Substitutions in a nanobody against a DUF3224 domain-containing protein

The target was a DUF3224 domain-containing protein from Kineosporia.

Target sequence: MTEIVADFQVTRWDAEPYAEQDTVMSQVVVEKTFTGAISGTSTARVLTAQAKTGQGYVASERFEGTIDGRSGTLVYQHGGIMDDGDGSTFGTIVPGSGTGDLADLRGTVSFWHDEKGATVTLKLS

Starting nanobody, numbered sequentially along the chain: QLQLVESGGGLVQAGGSMRLSCAASRNIRNYVFGWHRQAPGKQRELVAKIFRGSTAYADSVKGRFTISRDNTKNTVYLQMNSLKVEDTAVYYCAAVFPGFDLEYWGQGTQVTVSS

Structure prediction before any mutation:
Amino acid sequence: MTEIVADFQVTRWDAEPYAEQDTVMSQVVVEKTFTGAISGTSTARVLTAQAKTGQGYVASERFEGTIDGRSGTLVYQHGGIMDDGDGSTFGTIVPGSGTGDLADLRGTVSFWHDEKGATVTLKLS
Amino acid sequence: QLQLVESGGGLVQAGGSMRLSCAASRNIRNYVFGWHRQAPGKQRELVAKIFRGSTAYADSVKGRFTISRDNTKNTVYLQMNSLKVEDTAVYYCAAVFPGFDLEYWGQGTQVTVSS
């Protein structure tokens, strides 16, 4: 299993609510710029739900650029659920979604945020 | 629902000081908070981050800006000292749970530094 970690920054966050009753639901367009071992940009379509005590999101994200010097595009889908401070996440490269030098990539995708910045981790199988 | 409201912006002369506040609508203890800014015609850039007791700053503001938080008031602050004209921007508060890739943003507060 190969693990690749890179920094990113969110460069666009366009949210539009489509339901605002007790649970607020939004559609979000997110853009990111990646630097380091993963270099390029991505665009994600995100659906969010924010209830009074919990929240969740699902995202479908298309990357374009290089990963460890290999160029192409890649799609991964990810999300998270939080219930009263307890959270869980998932993230998976959509099998067969890669193009160019990324065509055969498989594995998981995860994200981390802290005071040092934002990182993405690919665990390739 | 986590909502973030920035306040404290305005007009200030170069060399002056200003304190921004970001009030959160719920407990912020486990969230990473950041201040970002966007000058006219430029992309939004990170200014400072705080996660629990740890902080980090962009090189352009080190030694001049201080991020802090008061968990009892669910509020995050940005103290800006020795302000420069290039600090002029809309300042945004953002929050994220560390393992989530879902950020919450405020609507921003304008800071204008005049020479």

All structures and binding outcomes were computed rather than measured.

1. G99F/D101M altered CDR3 of the starting design, the initial template (the best design so far). Binder G99 grazed target T89, F111 and W112. Binder D101 formed a salt bridge with target K32, hydrogen-bonded to H113 and, through its backbone, to Y57, and lay against H78 and F111, near the like charge of E61. The mutation was predicted to compromise affinity severely. No reliable binding mode emerged, perhaps because the salt bridge was lost or phenylalanine crowded the loop.

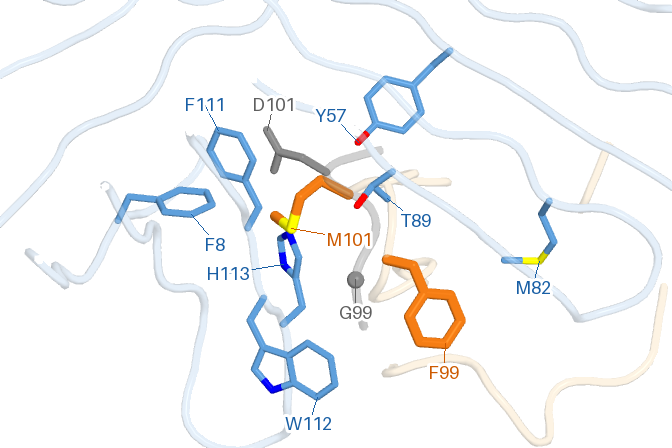
G99F/D101M overlaid on the template pose near target Y57, F111 and H113, with old side chains gray, new ones orange and target residues blue. Here and below, any dashes link polar atoms that lie close in one sampled model; a bond that most other predictions lack is treated as absent in the text.

2. V32N/G99L replaced a CDR1 valine resting on target D114, along with the same glycine. Relative to the template, modelled binding deteriorated sharply. The mutant could not be placed with confidence, and either added polarity at position 32 or bulk at 99 may have been responsible.

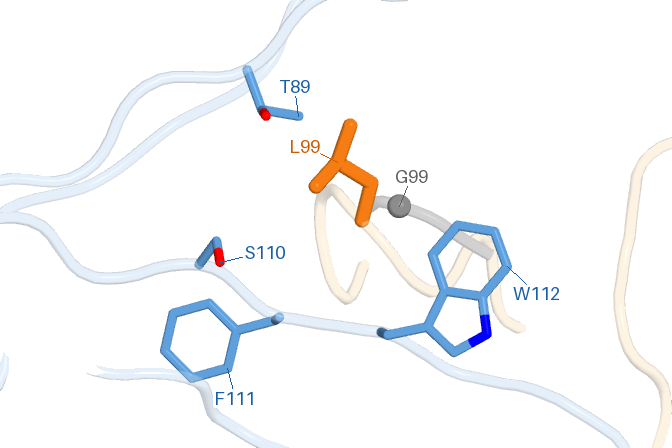
G99L overlaid on the template pose near target T89, F111 and W112.

3. G99F/D101L again changed the glycine beside target W112 and the aspartate paired with target K32. This mutant was predicted to rank far below the template as a binder. Its placement was uncertain. Leucine is close to aspartate in size, but can supply neither its charge nor its side-chain hydrogen bonds.

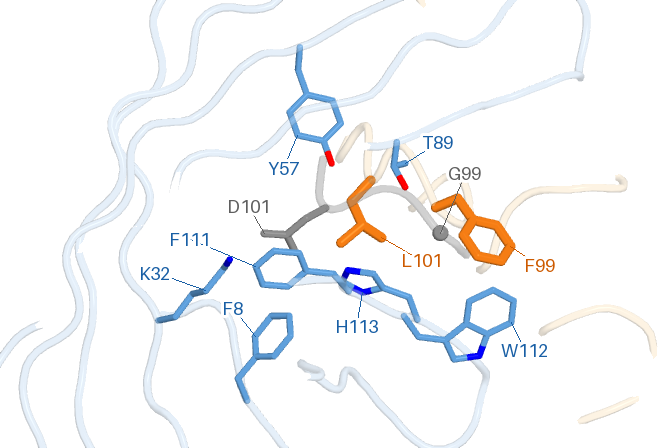
G99F/D101L overlaid on the template pose near target K32, Y57, W112 and H113.

4. V96L/E103F changed CDR3 residues lying against target H113 and W13, respectively. The pair did not appreciably alter the predicted association, and the template was retained. Binder L96 still met target H113, while F103 reached target V10, W13 and H113. Losses elsewhere, including the hydrogen bond from binder Y31 to target Q55, may have offset the broader aromatic contact.

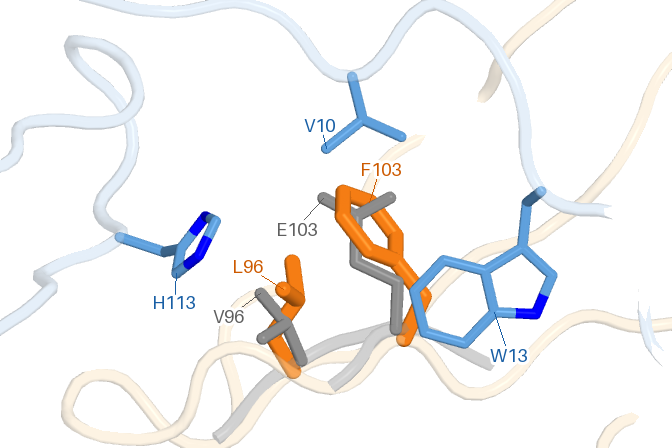
V96L/E103F with target V10, W13 and H113.

5. S54K/F97H replaced a CDR2 serine touching target E115 and a CDR3 phenylalanine touching target M82. The result was a predicted improvement in binding, and the mutant became the template. Both new residues kept those partners. The backbones of binder L2 and E103 gained hydrogen bonds to target Q50 and W13, respectively, while that of F100 lost its bond to target H113. Lysine may have complemented the acidic E115, although no salt bridge appeared and neither substitution was tested alone.

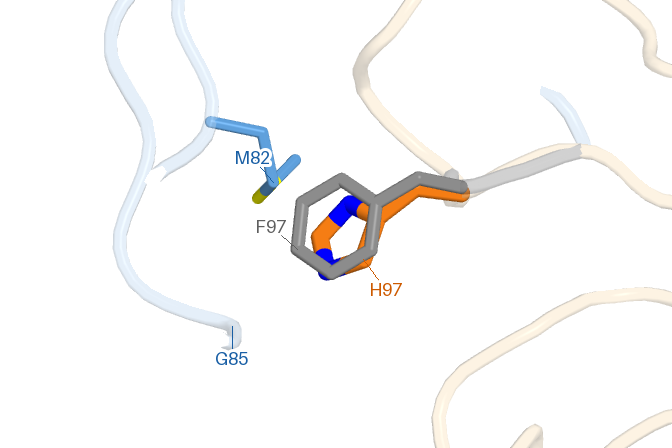
F97H with target M82 and G85.

6. F51Y/G99N changed a CDR2 ring lying against target D114 and E115, and the glycine near target W112. Binding was expected to hold, and the pair was not adopted. Binder Y51 kept the same partners and N99 settled against target W112, while binder K49 lost its hydrogen bond to the target D114 backbone. Glycine was thus not essential at 99, possibly because asparagine also accommodates unusual backbone angles.

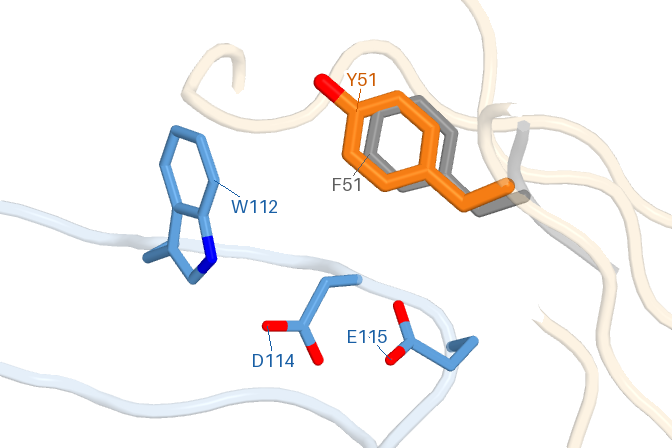
F51Y with target W112, D114 and E115.

7. V32Y/V96Q replaced two valines in contact with target H113, the first also touching D114. The mutation greatly compromised predicted affinity. No dependable pose was found, which suggested that larger, more polar side chains fitted poorly at one or both sites.

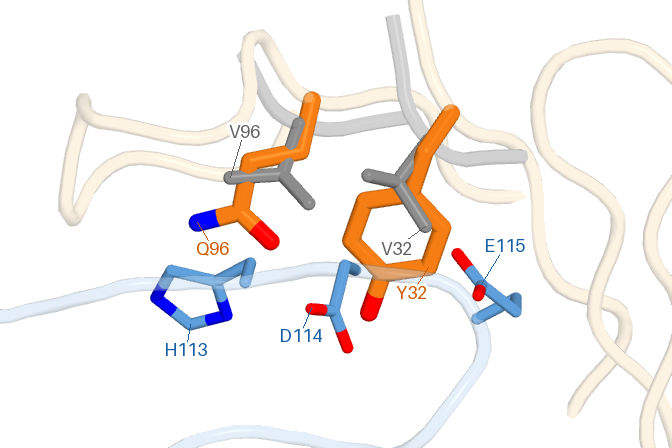
V32Y/V96Q with target H113, D114 and E115.

8. G99V/D101Y changed the glycine beside target F111 and the aspartate bridging to target K32. Computed binding deteriorated markedly against the template. The interface was unresolved, but branched valine could have strained the loop, and tyrosine put a large neutral ring in place of a compact charge.

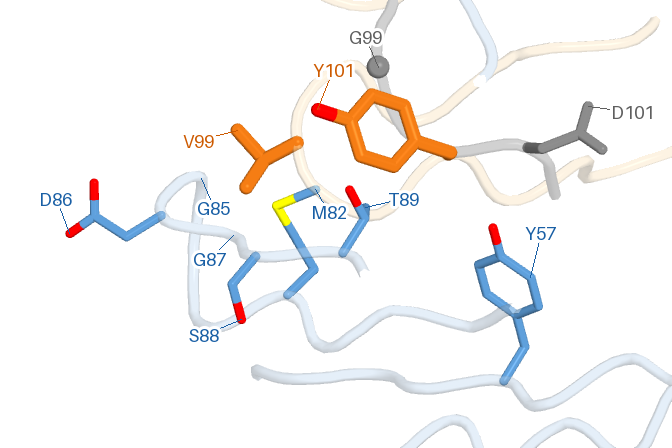
G99V/D101Y overlaid on the template pose near target Y57, M82 and T89.

9. P98L/L102I altered two other CDR3 positions. Binder P98 lay against target W112 and shared a backbone hydrogen bond with H113, while binder L102 contacted target T48 and Y57. The mutant was predicted to bind far less well than the template and had no convincing pose. Loss of proline's rigidity or the different branching of isoleucine may have disturbed the loop.

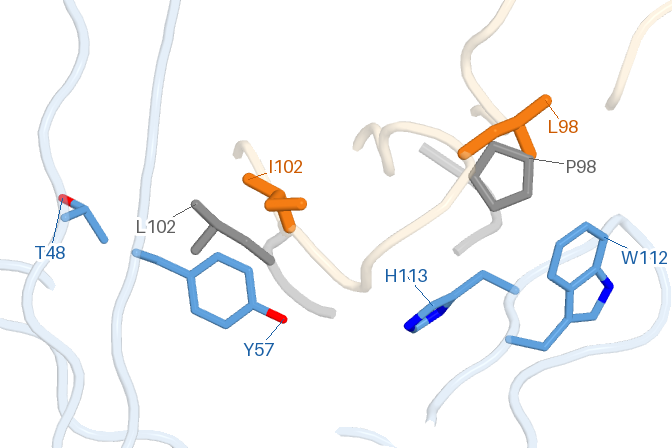
P98L/L102I overlaid on the template pose near target T48, Y57, W112 and H113.

10. D101M/L102W replaced the partner of target K32 and the leucine against target T48 and Y57. The pair greatly weakened the modelled association. New contacts could not be assigned reliably. Removing the charge was a plausible cause, and tryptophan may also have been too large.

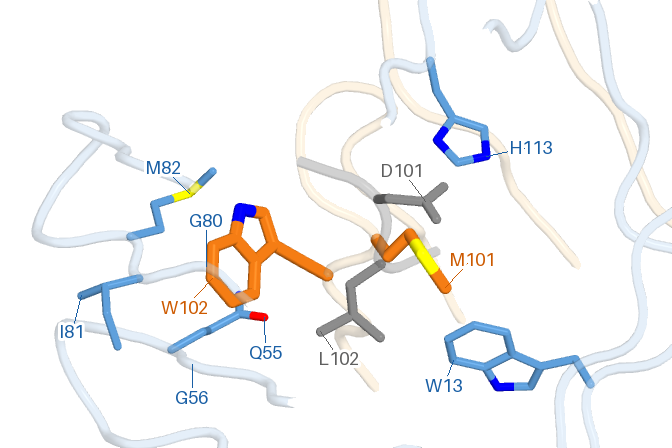
D101M/L102W with target W13, Q55, M82 and H113.

11. V96I/D101K changed the valine against target H113 and the aspartate paired with target K32. A steep decline in predicted binding followed, with no trustworthy pose. Because leucine had been tolerated at 96, the likelier cause was the charge reversal, which would bring two lysines together.

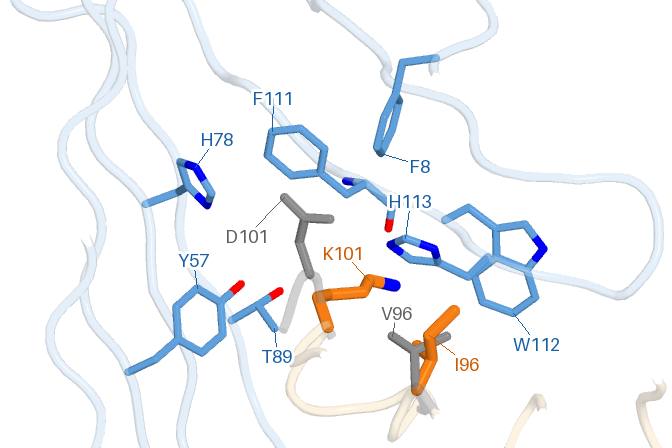
V96I/D101K overlaid on the template pose near target Y57, H78, F111 and H113.

12. R26D/K54R replaced a CDR1 arginine hydrogen-bonded to the backbone of target K52, and the lysine against target E115. Binding was expected to stay level, and the template was kept. Binder D26 only brushed K52, whereas R54 formed a salt bridge with E115. The loss and gain may have cancelled, or both contacts may have mattered little.

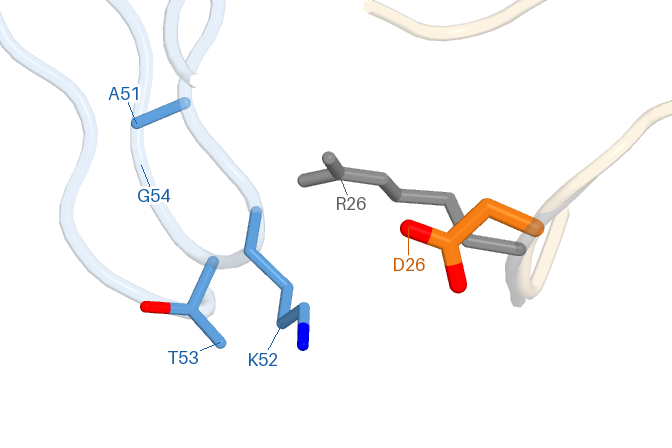
R26D with target A51, K52 and T53.

13. F33M/A56G changed a CDR1 phenylalanine with no persistent target contact and a CDR2 alanine that grazed target E115. The mutation boosted predicted affinity and was carried forward. Neither new residue engaged the target more closely. Binder L102 and E103 regained packing against target W13, while Y31 and K49 lost hydrogen bonds and F51 lost contact with target D114. An indirect adjustment of the loops was possible, but the local contacts did not explain the gain.

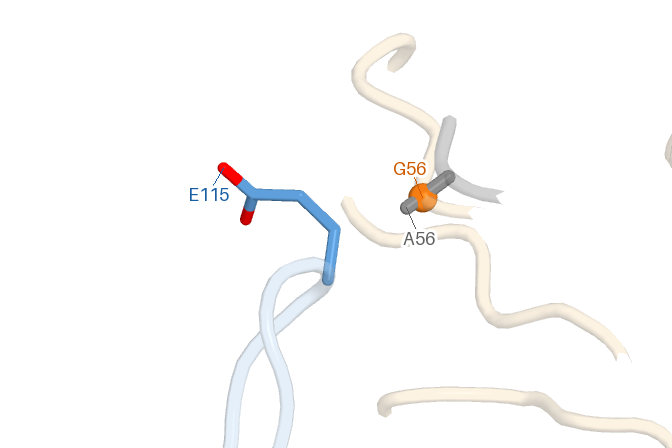
A56G with target E115.

14. F51Y/D101N changed the ring now only skimming target E115 and the aspartate paired with target K32. Relative to the new template, predicted binding deteriorated severely, and no pose was credible. Since F51Y had been tolerated earlier and asparagine nearly preserves aspartate's shape, the result pointed to a need for negative charge at 101.

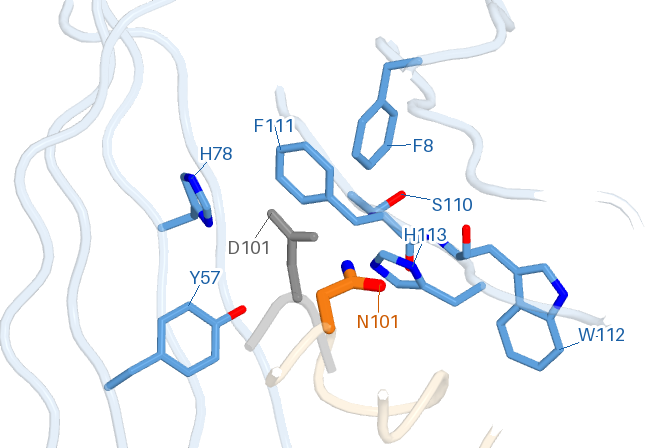
D101N overlaid on the template pose near target Y57, H78, F111 and H113.

15. Y31F/D101N removed the hydroxyl from a CDR1 tyrosine lightly touching target Q55 and again neutralized the partner of target K32. The mutant was expected to rank far below the template as a binder. It too lacked a reliable pose, and the shared D101N offered the simplest explanation.

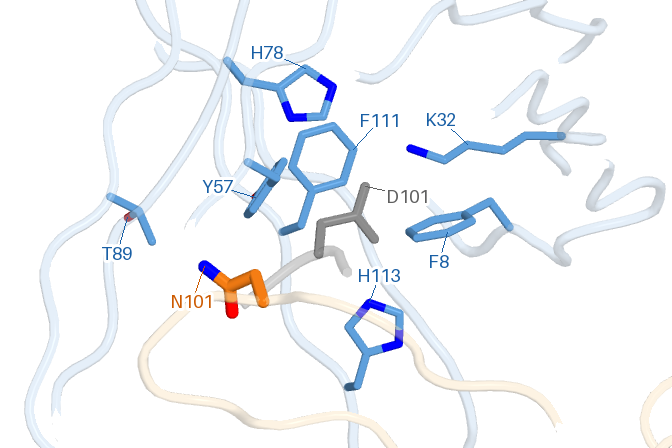
D101N overlaid on the template pose near target K32, Y57 and H113.

16. P98L/L102K replaced the proline against target W112 and the leucine now contacting target W13, T48 and Y57. The pair strongly weakened the computed association. No clear binding mode remained. A charge among largely aromatic neighbors was probably costly, although losing the proline may also have contributed.

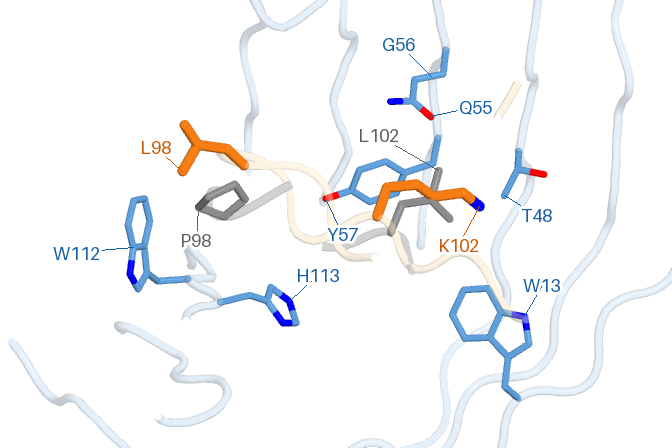
P98L/L102K overlaid on the template pose near target W13, T48, Y57 and W112.

17. G56A/H97F restored the starting residues at a position grazing target E115 and another touching target M82. The result was a large decline in predicted binding. Both local contacts persisted, while binder F100 lost contact with target Q55 and regained its backbone hydrogen bond to H113, and binder W105 left target V10. These shifts did not readily explain so large an effect, but the outcome suggested that binder G56, H97 or both had contributed to the earlier gains.

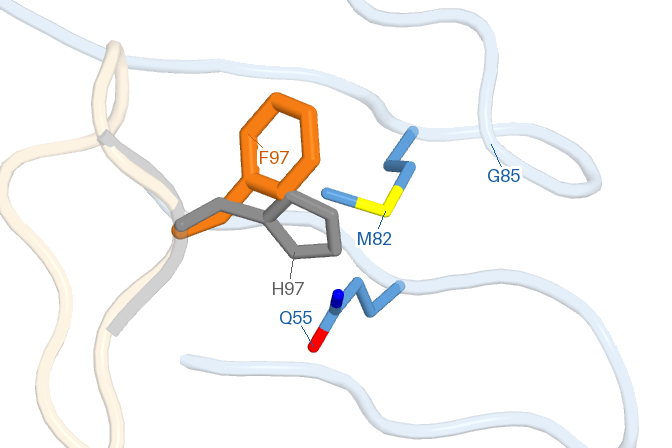
H97F with target Q55, M82 and G85.

18. G56H/P98L changed the glycine near target E115 and the proline engaging target W112 and H113. Binding was expected to fall sharply. Binder H56 made no lasting contact, and L98 lay against target D114 instead. Binder G99 and F100 gained backbone hydrogen bonds to target H113, but V32 and K49 lost their packing against target D114 and E115. The loop may have shifted unfavorably without proline, although P98L was never tested alone.

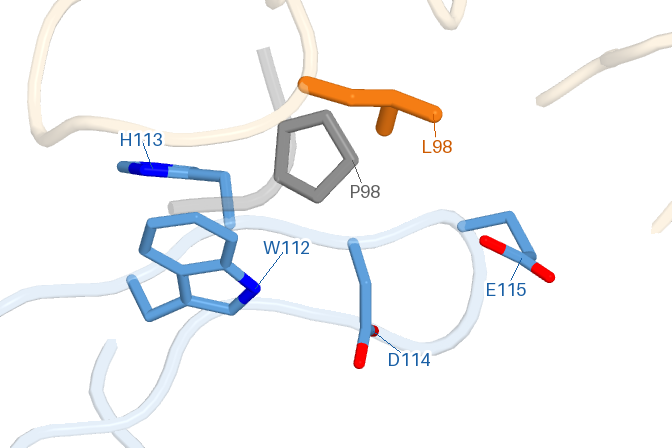
P98L with target W112, H113, D114 and E115.

19. F51Y/E103F changed the ring skimming target E115 and the glutamate against target W13. The mutation boosted predicted affinity and gave a new template. Binder Y51 lay against target D114 and E115, and F103 against target V10, W13 and H113. Binder R44 gained a backbone hydrogen bond with target T11, while D101 kept its salt bridge but lost its contacts with target Y57 and H78. Broader aromatic packing plausibly helped. However, each substitution had earlier appeared in a neutral pair, so the benefit seemed to depend on the partner substitution or the template.

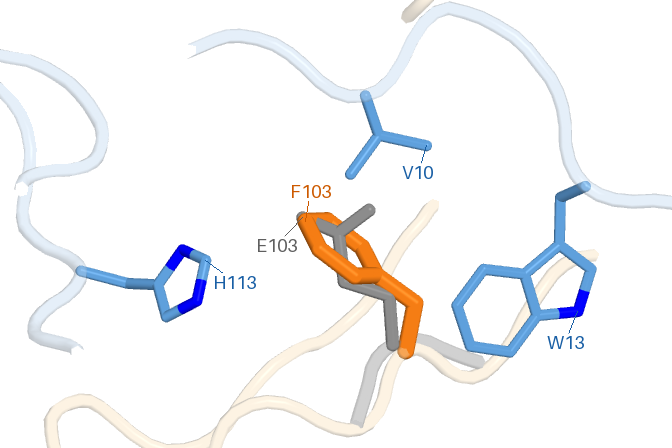
E103F with target V10, W13 and H113.

This last mutant was the best design overall. It carried F33M/F51Y/S54K/A56G/F97H/E103F, had a confidently modelled interface, and was predicted to bind far better than the starting nanobody.

Final sequence: QLQLVESGGGLVQAGGSMRLSCAASRNIRNYVMGWHRQAPGKQRELVAKIYRGKTGYADSVKGRFTISRDNTKNTVYLQMNSLKVEDTAVYYCAAVHPGFDLFYWGQGTQVTVSS

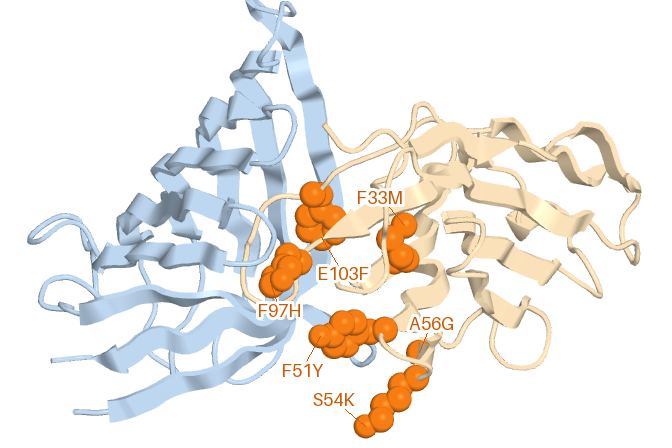
The final complex, with the target pale blue, the binder pale orange and side chains that differ from the start as orange spheres.

The predictions favored an interface carried mainly by CDR3, with aspartate at binder position 101 facing target K32 and H113. Every mutant that replaced it fared far worse, even with asparagine, although each also carried a second substitution. Around it, the favored binder kept a rigid P98 against target W112 and a hydrophobic L102 against target W13, T48 and Y57, and added an aromatic F103 beside target V10 and W13. Binder F100 and Y104 supplied further aromatic contacts but were never varied.

Along target H113 to E115, the predictions favored small aliphatic side chains at binder positions 32 and 96, an aromatic ring at 51, and lysine or arginine at 54. They also supported keeping binder G56 and H97 together, despite their modest contacts. Beyond loss of the charge at 101, the changes to avoid, all inferred from paired substitutions, were hydrophobic side chains at 99, leucine at 98, polar replacements at 32 or 96, and isoleucine, tryptophan or lysine at 102.